Engineer: The target is a DUF3783 domain-containing protein from Eubacteriales: MRETLLLYNINDRKTRSVIQLTAVQMKIRVRIVSPSQYHMPLGLLAFGKEEDQKEYLTEAPAEFEDAMLVFAGLSVGRLNAFLSQMAKKRVPQIDLKASLTEHNAVWDSVTLHDELVKEHASMHGDGPAASEEDTARETGTNPR

The starting binder is a nanobody, numbered sequentially rather than by an antibody scheme: EVQLVESGGGLVQAGGSLRLSCVASGITISSRMMAWYRQPPGNERDWVATIYYDLTFYADSVKGRFTVSRDNAKNTLYLQMNSLEPEDTATYYCWDYKKKIWGQGTLVTVSS

Predicted structure:
């Protein structure tokens, strides 16, 4: 599977450019996710052909506006290397981060966002970011 | 209109095998992300397996025992279930992620 980074709501242009450049340098494909794609399965967003994705677009308002990163097809070592590069380049911390798993690949972005918000809140009131968590947590059931 | 029709369920002994089919009409499954879910008696539906082209994903509880596949010419999704356990007893449904529709389900009962 091709290494892919899904980018949600990175509104600062400098931050977005540094993230995109870092991904390109590491040969990671970047896909920027818009609200019209939030109800599409994450596996389709990460690995699906763009022409197939057209059939899943919706006319929906943004259900969330938080910055979020989803890493698909990266090993733990590749993920850590990418995060180290972001820290070295002084990218502001992005609290909502997840790795795509077989279990969450069937979720949509709204479901993932809600689970990450719950996990972030439960891990700390003000503690370390979710980037430390084992994203192999498959806490969700089917999105229905 | 769009329909998904599951079949192939039945009563089987533990350790046995069964192959489920889901025939789709009104949609073409070849470019779609499709899934199998199951609902054990008195419980919520649980995800089982998903397929998109050659990409397949499996729940941990079925990995290594179940195989999802499809025949695009027959517009049919399959679930090959091997080494069945009593915990696999459920009504099995196919699911289309785009239309977000279920079939009617097919019952699998695995006896001890």
């Amino acid at each position: 599977m091709r290494e892919t980074l899904l980018l949600y709501n990175i509104n600062d242009r400098k931050t977005r450019s540094v993230i995109q450049l870092t991904a390109v340098q590491m040969k990671i494909r970047v896909r920027i996710v818009s609200p019209s794609q939030y109800h599409m399965p994450l596996g389709l967003l990460a690995f699906g052909k763009e022409e197939d994705q057209k059939e899943y677009l919706t006319e929906a308002p943004a259900e969330f506006e938080d910055a979020m990163l989803v890493f698909a097809g990266l090993s733990v070592g590749r993920l850590n290397a990418f995060l180290s590069q972001m820290a070295k380049k002084r990218v502001p911390q992005i609290d909502l981060k997840a790795s795509l798993t077989e279990h969450n690949a069937v979720w949509d972005s709204v479901t993932l966002h809600d689970e990450l918000v719950k996990e972030h809140a439960s891990m700390h009131g003000d503690g370390p970011a979710a980037s430390e968590e084992d994203t192999a947590r498959e806490t969700g059931t089917n999105p229905r | 209109e769009v329909q998904l029709v599951e079949s192939g369920g039945g009563l089987v002994q533990a350790g046995g095998s069964l192959r489920l089919s889901c025939v789709a009409s009104g949609i073409t499954i070849s470019s779609r992300m499709m899934a199998w879910y199951r609902q054990p008696p008195g419980n919520e539906r649980d995800w089982v397996a998903t397929i998109y082209y050659d990409l397949t994903f499996y729940a941990d509880s079925v990995k290594g025992r179940f195989t999802v596949s499809r025949d695009n010419a027959k517009n049919t999704l399959y679930l090959q279930m091997n080494s069945l356990e009593p915990e696999d007893t459920a009504t099995y449904y196919c699911w289309d992620y785009k239309k977000k529709i279920w079939g009617q389900g097919t019952l699998v009962t695995v006896s001890s």

What does the site look like?

Analyst: It is mostly helical, with adjoining loops. The target offers nonpolar surface at P41, L44, F47 and V106, alongside charged K49, D52, E55 and E102. All structures and outcomes here are model predictions, so experiments could show something different.

Engineer: Does mutating the binder's Y to E at position 52 and Y to K at position 97 improve binding?

Analyst: No, predicted binding is far worse, with no reliable pose. Y52 in CDR2 lies against the target's L44, G48 and D52, hydrogen bonding to D52 and the K49 backbone. Y97 in CDR3 covers P41 and V106. Charges probably suit these surfaces poorly, but either mutation could be responsible.

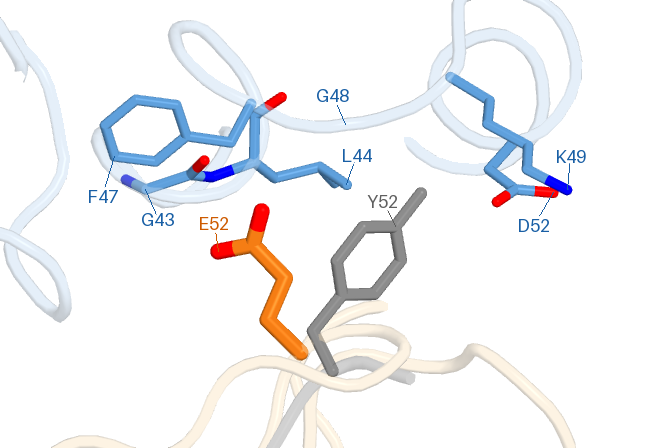
Y to E at position 52, overlaid on the earlier pose near L44, K49 and D52, with the old side chain gray, the new orange and target residues blue. The close-ups each come from a single predicted structure, whose polar contacts are dashed; the discussion ignores those that don't recur across predictions.

Engineer: Does Y to F at position 53 impair binding?

Analyst: Yes, severely in the prediction, and the placement becomes uncertain. This CDR2 tyrosine rests against the target's K49 and D52 and hydrogen bonds to D52. Phenylalanine lacks only the hydroxyl, suggesting that this charged spot prefers a polar partner.

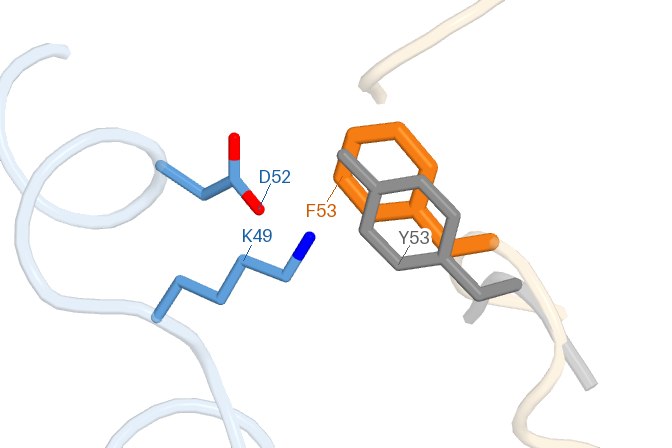
Y to F at position 53, beside target K49 and D52.

Engineer: Say what M to V at position 33 with F to K at position 57 does to the interaction.

Analyst: It is predicted to loosen greatly, leaving no dependable pose. M33 in CDR1 covers the target's P41, G43 and L44, while F57 in CDR2 meets E102 and A105. Valine is shorter and lysine gives up the ring, so either may cost packing.

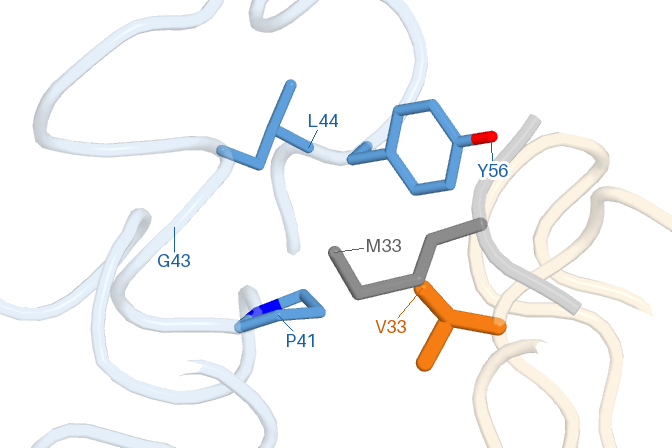
M to V at position 33, near target P41, G43, L44 and Y56.

Engineer: What happens to binding with L to D at position 55?

Analyst: It likely drops sharply, and the model cannot settle on a pose. L55 in CDR2 nestles against the target's M1 and F47, hydrophobic neighbors that presumably cannot compensate for burying a carboxylate.

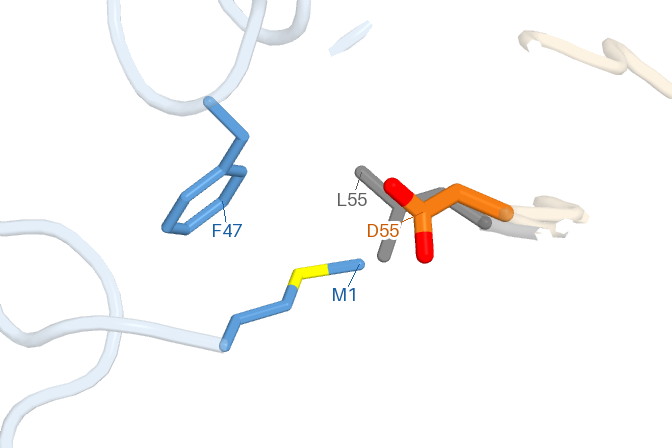
L to D at position 55, beside target M1 and F47.

Engineer: Does Y to E at position 53 with K to F at position 98 bind better?

Analyst: No, it is predicted to bind far worse, without a trustworthy pose. The pair removes Y53's hydrogen bond to the target's D52 and changes K98 in CDR3, which touches Y56 and forms a salt bridge with E55. This candidate cannot separate their effects.

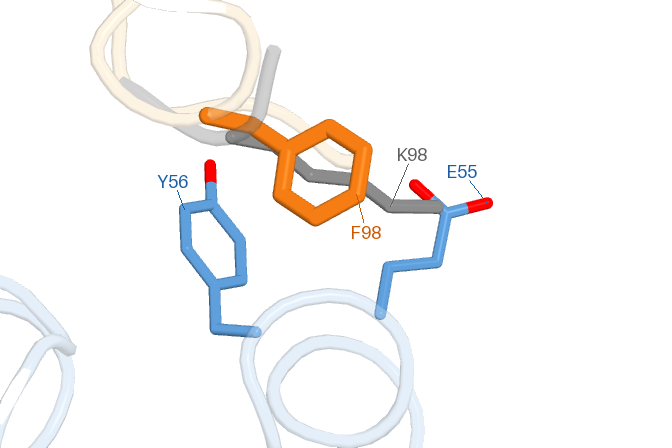
K to F at position 98, near target E55 and Y56.

Engineer: Do Y to L at position 52 and Y to R at position 53 impair binding?

Analyst: Yes, predicted binding is plainly weaker. L52 keeps only the contact with the target's L44, losing the hydrogen bonds. R53 forms salt bridges with E51 and D52 but sits near the like-charged K49, and the binder's M33 loses G43 and L44. The new charge pairs apparently fail to cover those costs.

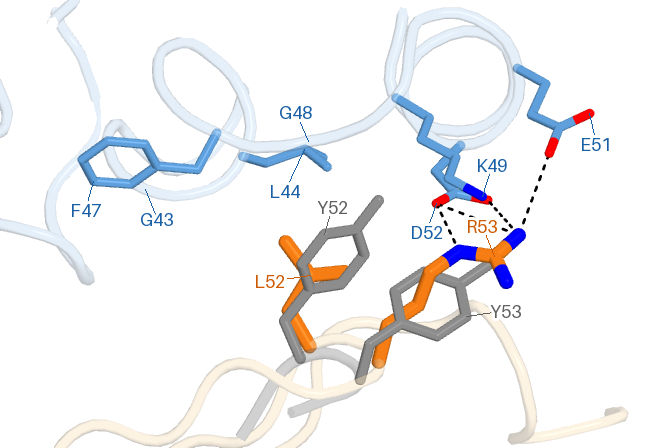
Y to L at position 52 and Y to R at position 53, near target L44, K49, E51 and D52.

Engineer: Say what Y to D at position 97 does to the interaction.

Analyst: It loosens drastically in the model, with no convincing pose. A short, charged aspartate is probably a poor substitute for a ring against the target's nonpolar P41 and V106.

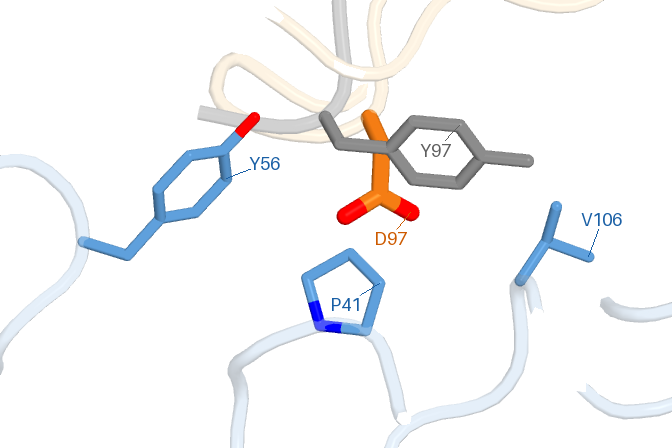
Y to D at position 97, near target P41, Y56 and V106.

Engineer: What happens with F to T at position 57 and Y to G at position 97?

Analyst: Binding likely falls steeply, and no clear pose emerges. The binder gives up rings against the target's E102 and A105 and against P41 and V106. Lost packing is a plausible cause, though each mutation's share is unknown.

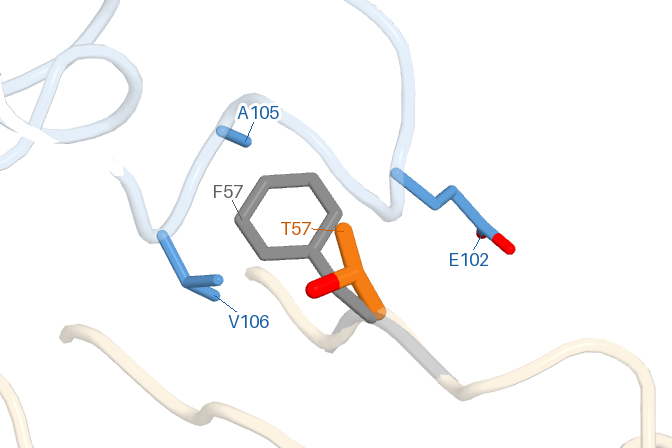
F to T at position 57, overlaid on the earlier pose near target E102, A105 and V106.

Engineer: Does R to W at position 32 make it bind better?

Analyst: No, predicted binding is far worse and the pose is unresolved. R32 in CDR1 only grazes the target's Y56, so its contacts do not explain this. Added bulk or lost positive charge could matter.

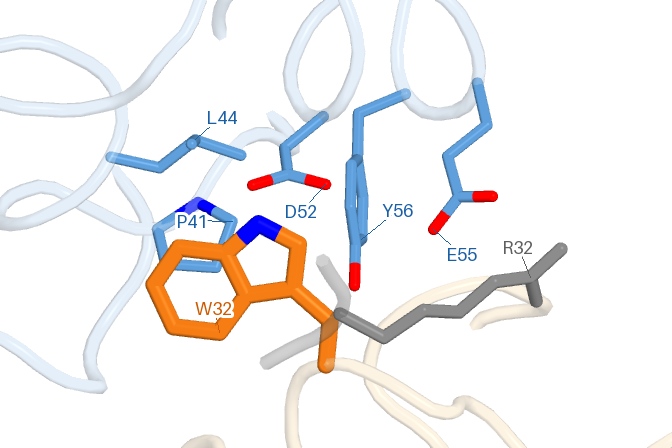
R to W at position 32, near target D52, E55 and Y56.

Engineer: Do Y to F at position 53 and Y to L at position 58 impair binding?

Analyst: Yes, heavily in the model, which finds no reliable placement. Y58 in CDR2 merely brushes the target's E102. F53 alone already gives this result, so little can be inferred about L58.

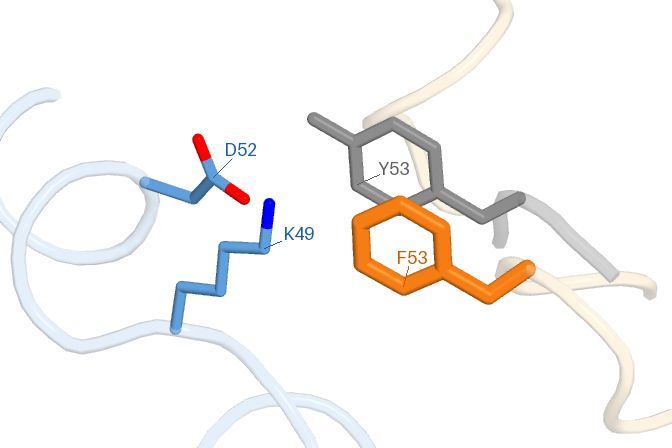
Y to F at position 53, with target K49 and D52.

Engineer: Say what K to A at position 98 does to the interaction.

Analyst: It is predicted to tighten greatly, making this the best design so far. A98 keeps contact with the target's Y56 but gives up the salt bridge to E55, which now pairs with the binder's R32. M33 loses G43, and Y97 loses V106. Perhaps the small side chain makes room for a better-placed charge partner. Mutations now build on A98.

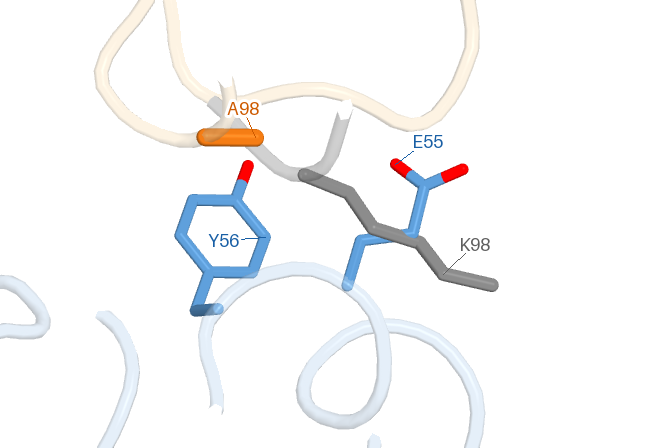
K to A at position 98, beside target E55 and Y56.

Engineer: What happens with Y to E at position 53 and Y to V at position 58?

Analyst: Binding likely stays put, so neither is kept. E53 trades the hydrogen bond to the target's D52 for a salt bridge with K49, but lies near D52's negative charge, and these effects may cancel. V58 retains Y58's hydrogen bond to E102, which uses the binder's backbone.

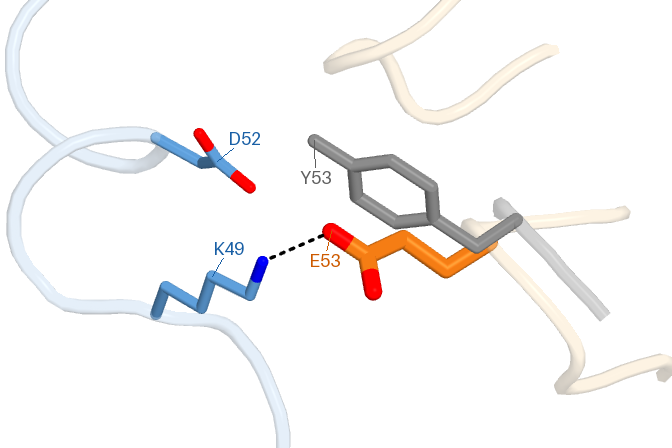
Y to E at position 53, near target K49 and D52.

Engineer: Does R to N at position 32 with W to I at position 95 bind better?

Analyst: No, it is expected to bind far worse, with no credible pose. Asparagine cannot make R32's salt bridge to the target's E55, and isoleucine removes the CDR3 ring resting on P143. Either loss could be responsible.

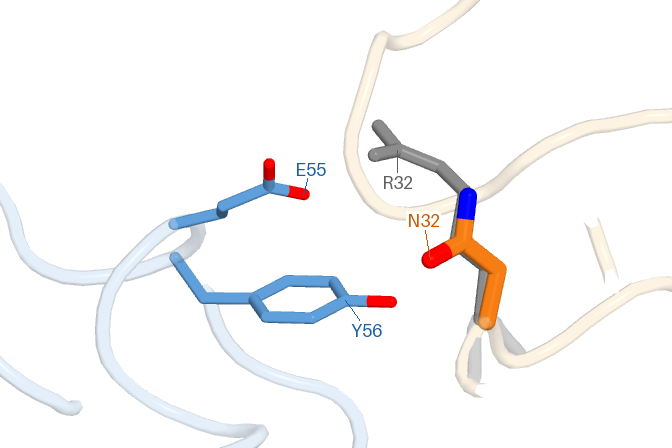
R to N at position 32, near target E55 and Y56.

Engineer: Does Y to E at position 53 alone impair binding?

Analyst: No, predicted binding stays about the same, and Y53 remains. Glutamate again pairs with the target's K49 while sitting near D52, and the binder's M33 regains G43. With A98 present, then, this position can do without tyrosine, and V58 makes little apparent difference.

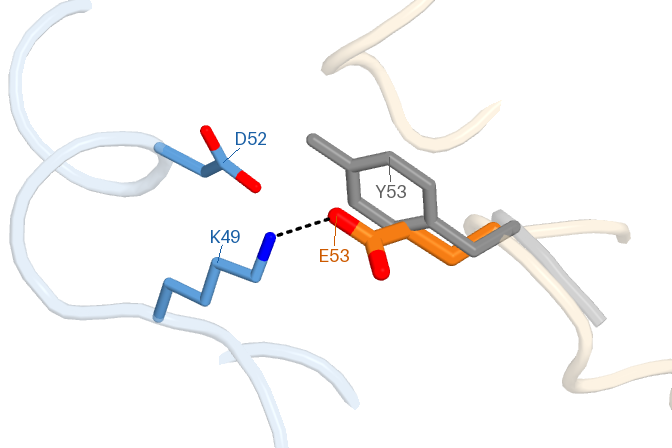
Y to E at position 53, with target K49 and D52.

Engineer: Say what Y to N at position 52 does to the interaction.

Analyst: It loosens severely in the prediction, leaving the pose in doubt. Asparagine can hydrogen bond, but is probably too short to span the target's L44 and G48 while reaching K49 and D52 as tyrosine does.

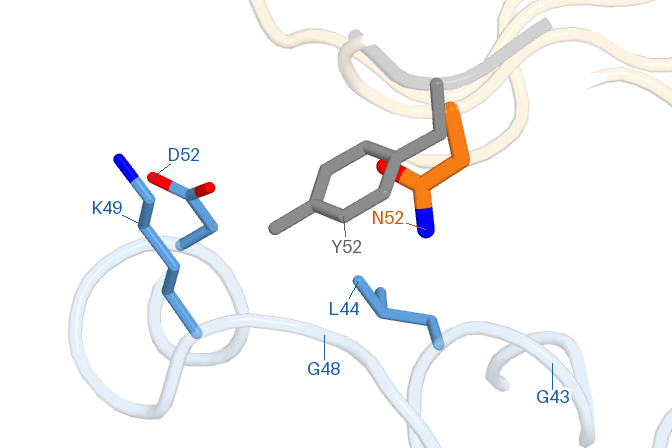
Y to N at position 52, overlaid on the earlier pose near target L44, G48, K49 and D52.

Engineer: What happens with R to I at position 32 and W to F at position 95?

Analyst: Binding likely goes down a long way. I32 loses the salt bridge to the target's E55 and only skims Y56, while F95 loses P143 and finds no lasting contact. Both losses may contribute.

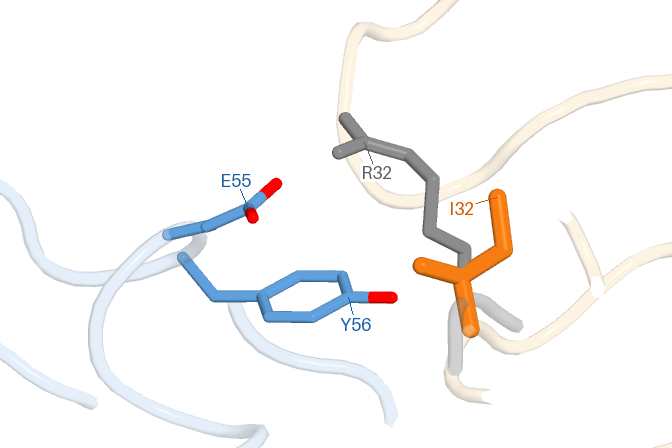
R to I at position 32, near target E55 and Y56.

Engineer: Does M to F at position 33 with Y to F at position 97 bind better?

Analyst: Yes, predicted binding plainly goes up, and both are kept. F33 adds the target's G43 to P41 and L44, preserving the backbone hydrogen bond to Y56. F97 keeps P41 and N142 and exchanges Y56 for V106, while the binder's A98 gains contact with E55. A better nonpolar fit seems likely, though neither mutation can be credited alone.

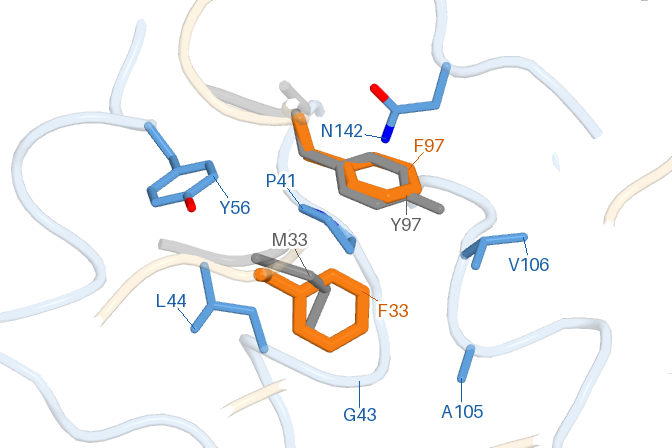
M to F at position 33 and Y to F at position 97, near target P41, G43, L44, V106 and N142.

Engineer: Which design is best overall?

Analyst: The one carrying F33, F97 and A98, with a confidently modelled interface and far better predicted binding than the start: EVQLVESGGGLVQAGGSLRLSCVASGITISSRFMAWYRQPPGNERDWVATIYYDLTFYADSVKGRFTVSRDNAKNTLYLQMNSLEPEDTATYYCWDFAKKIWGQGTLVTVSS

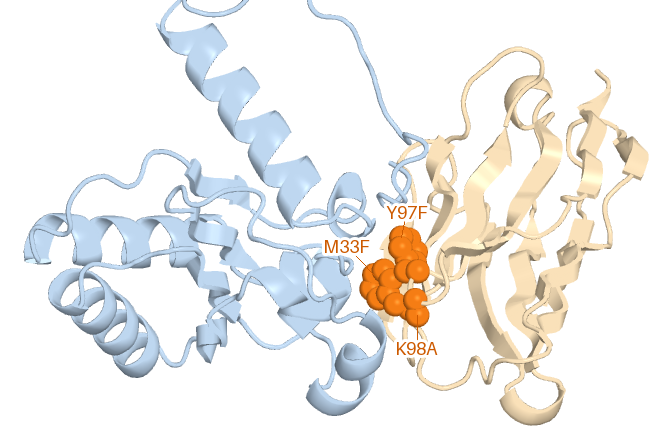
The final complex, with the target pale blue, the binder pale orange and side chains differing from the start as orange spheres.

Engineer: What does this target want from a binder?

Analyst: The predictions favor large nonpolar side chains at binder positions 33 and 97 over the target's P41, L44 and V106, leucine at 55 against M1 and F47, and tyrosine at 52 for both packing and hydrogen bonds. Position 53 seems to want a polar partner for K49 or D52, with tyrosine and glutamate comparable when A98 is present. Alanine at 98 is favored, with R32 pairing with E55.

Keeping F57 and W95 looks prudent, though neither is changed alone. The framework's W47 and K63 also meet the target around E102, but are untested. The predictions argue against charges on the nonpolar patches, shrinking Y52, removing Y53's hydroxyl and replacing R32 with a neutral residue.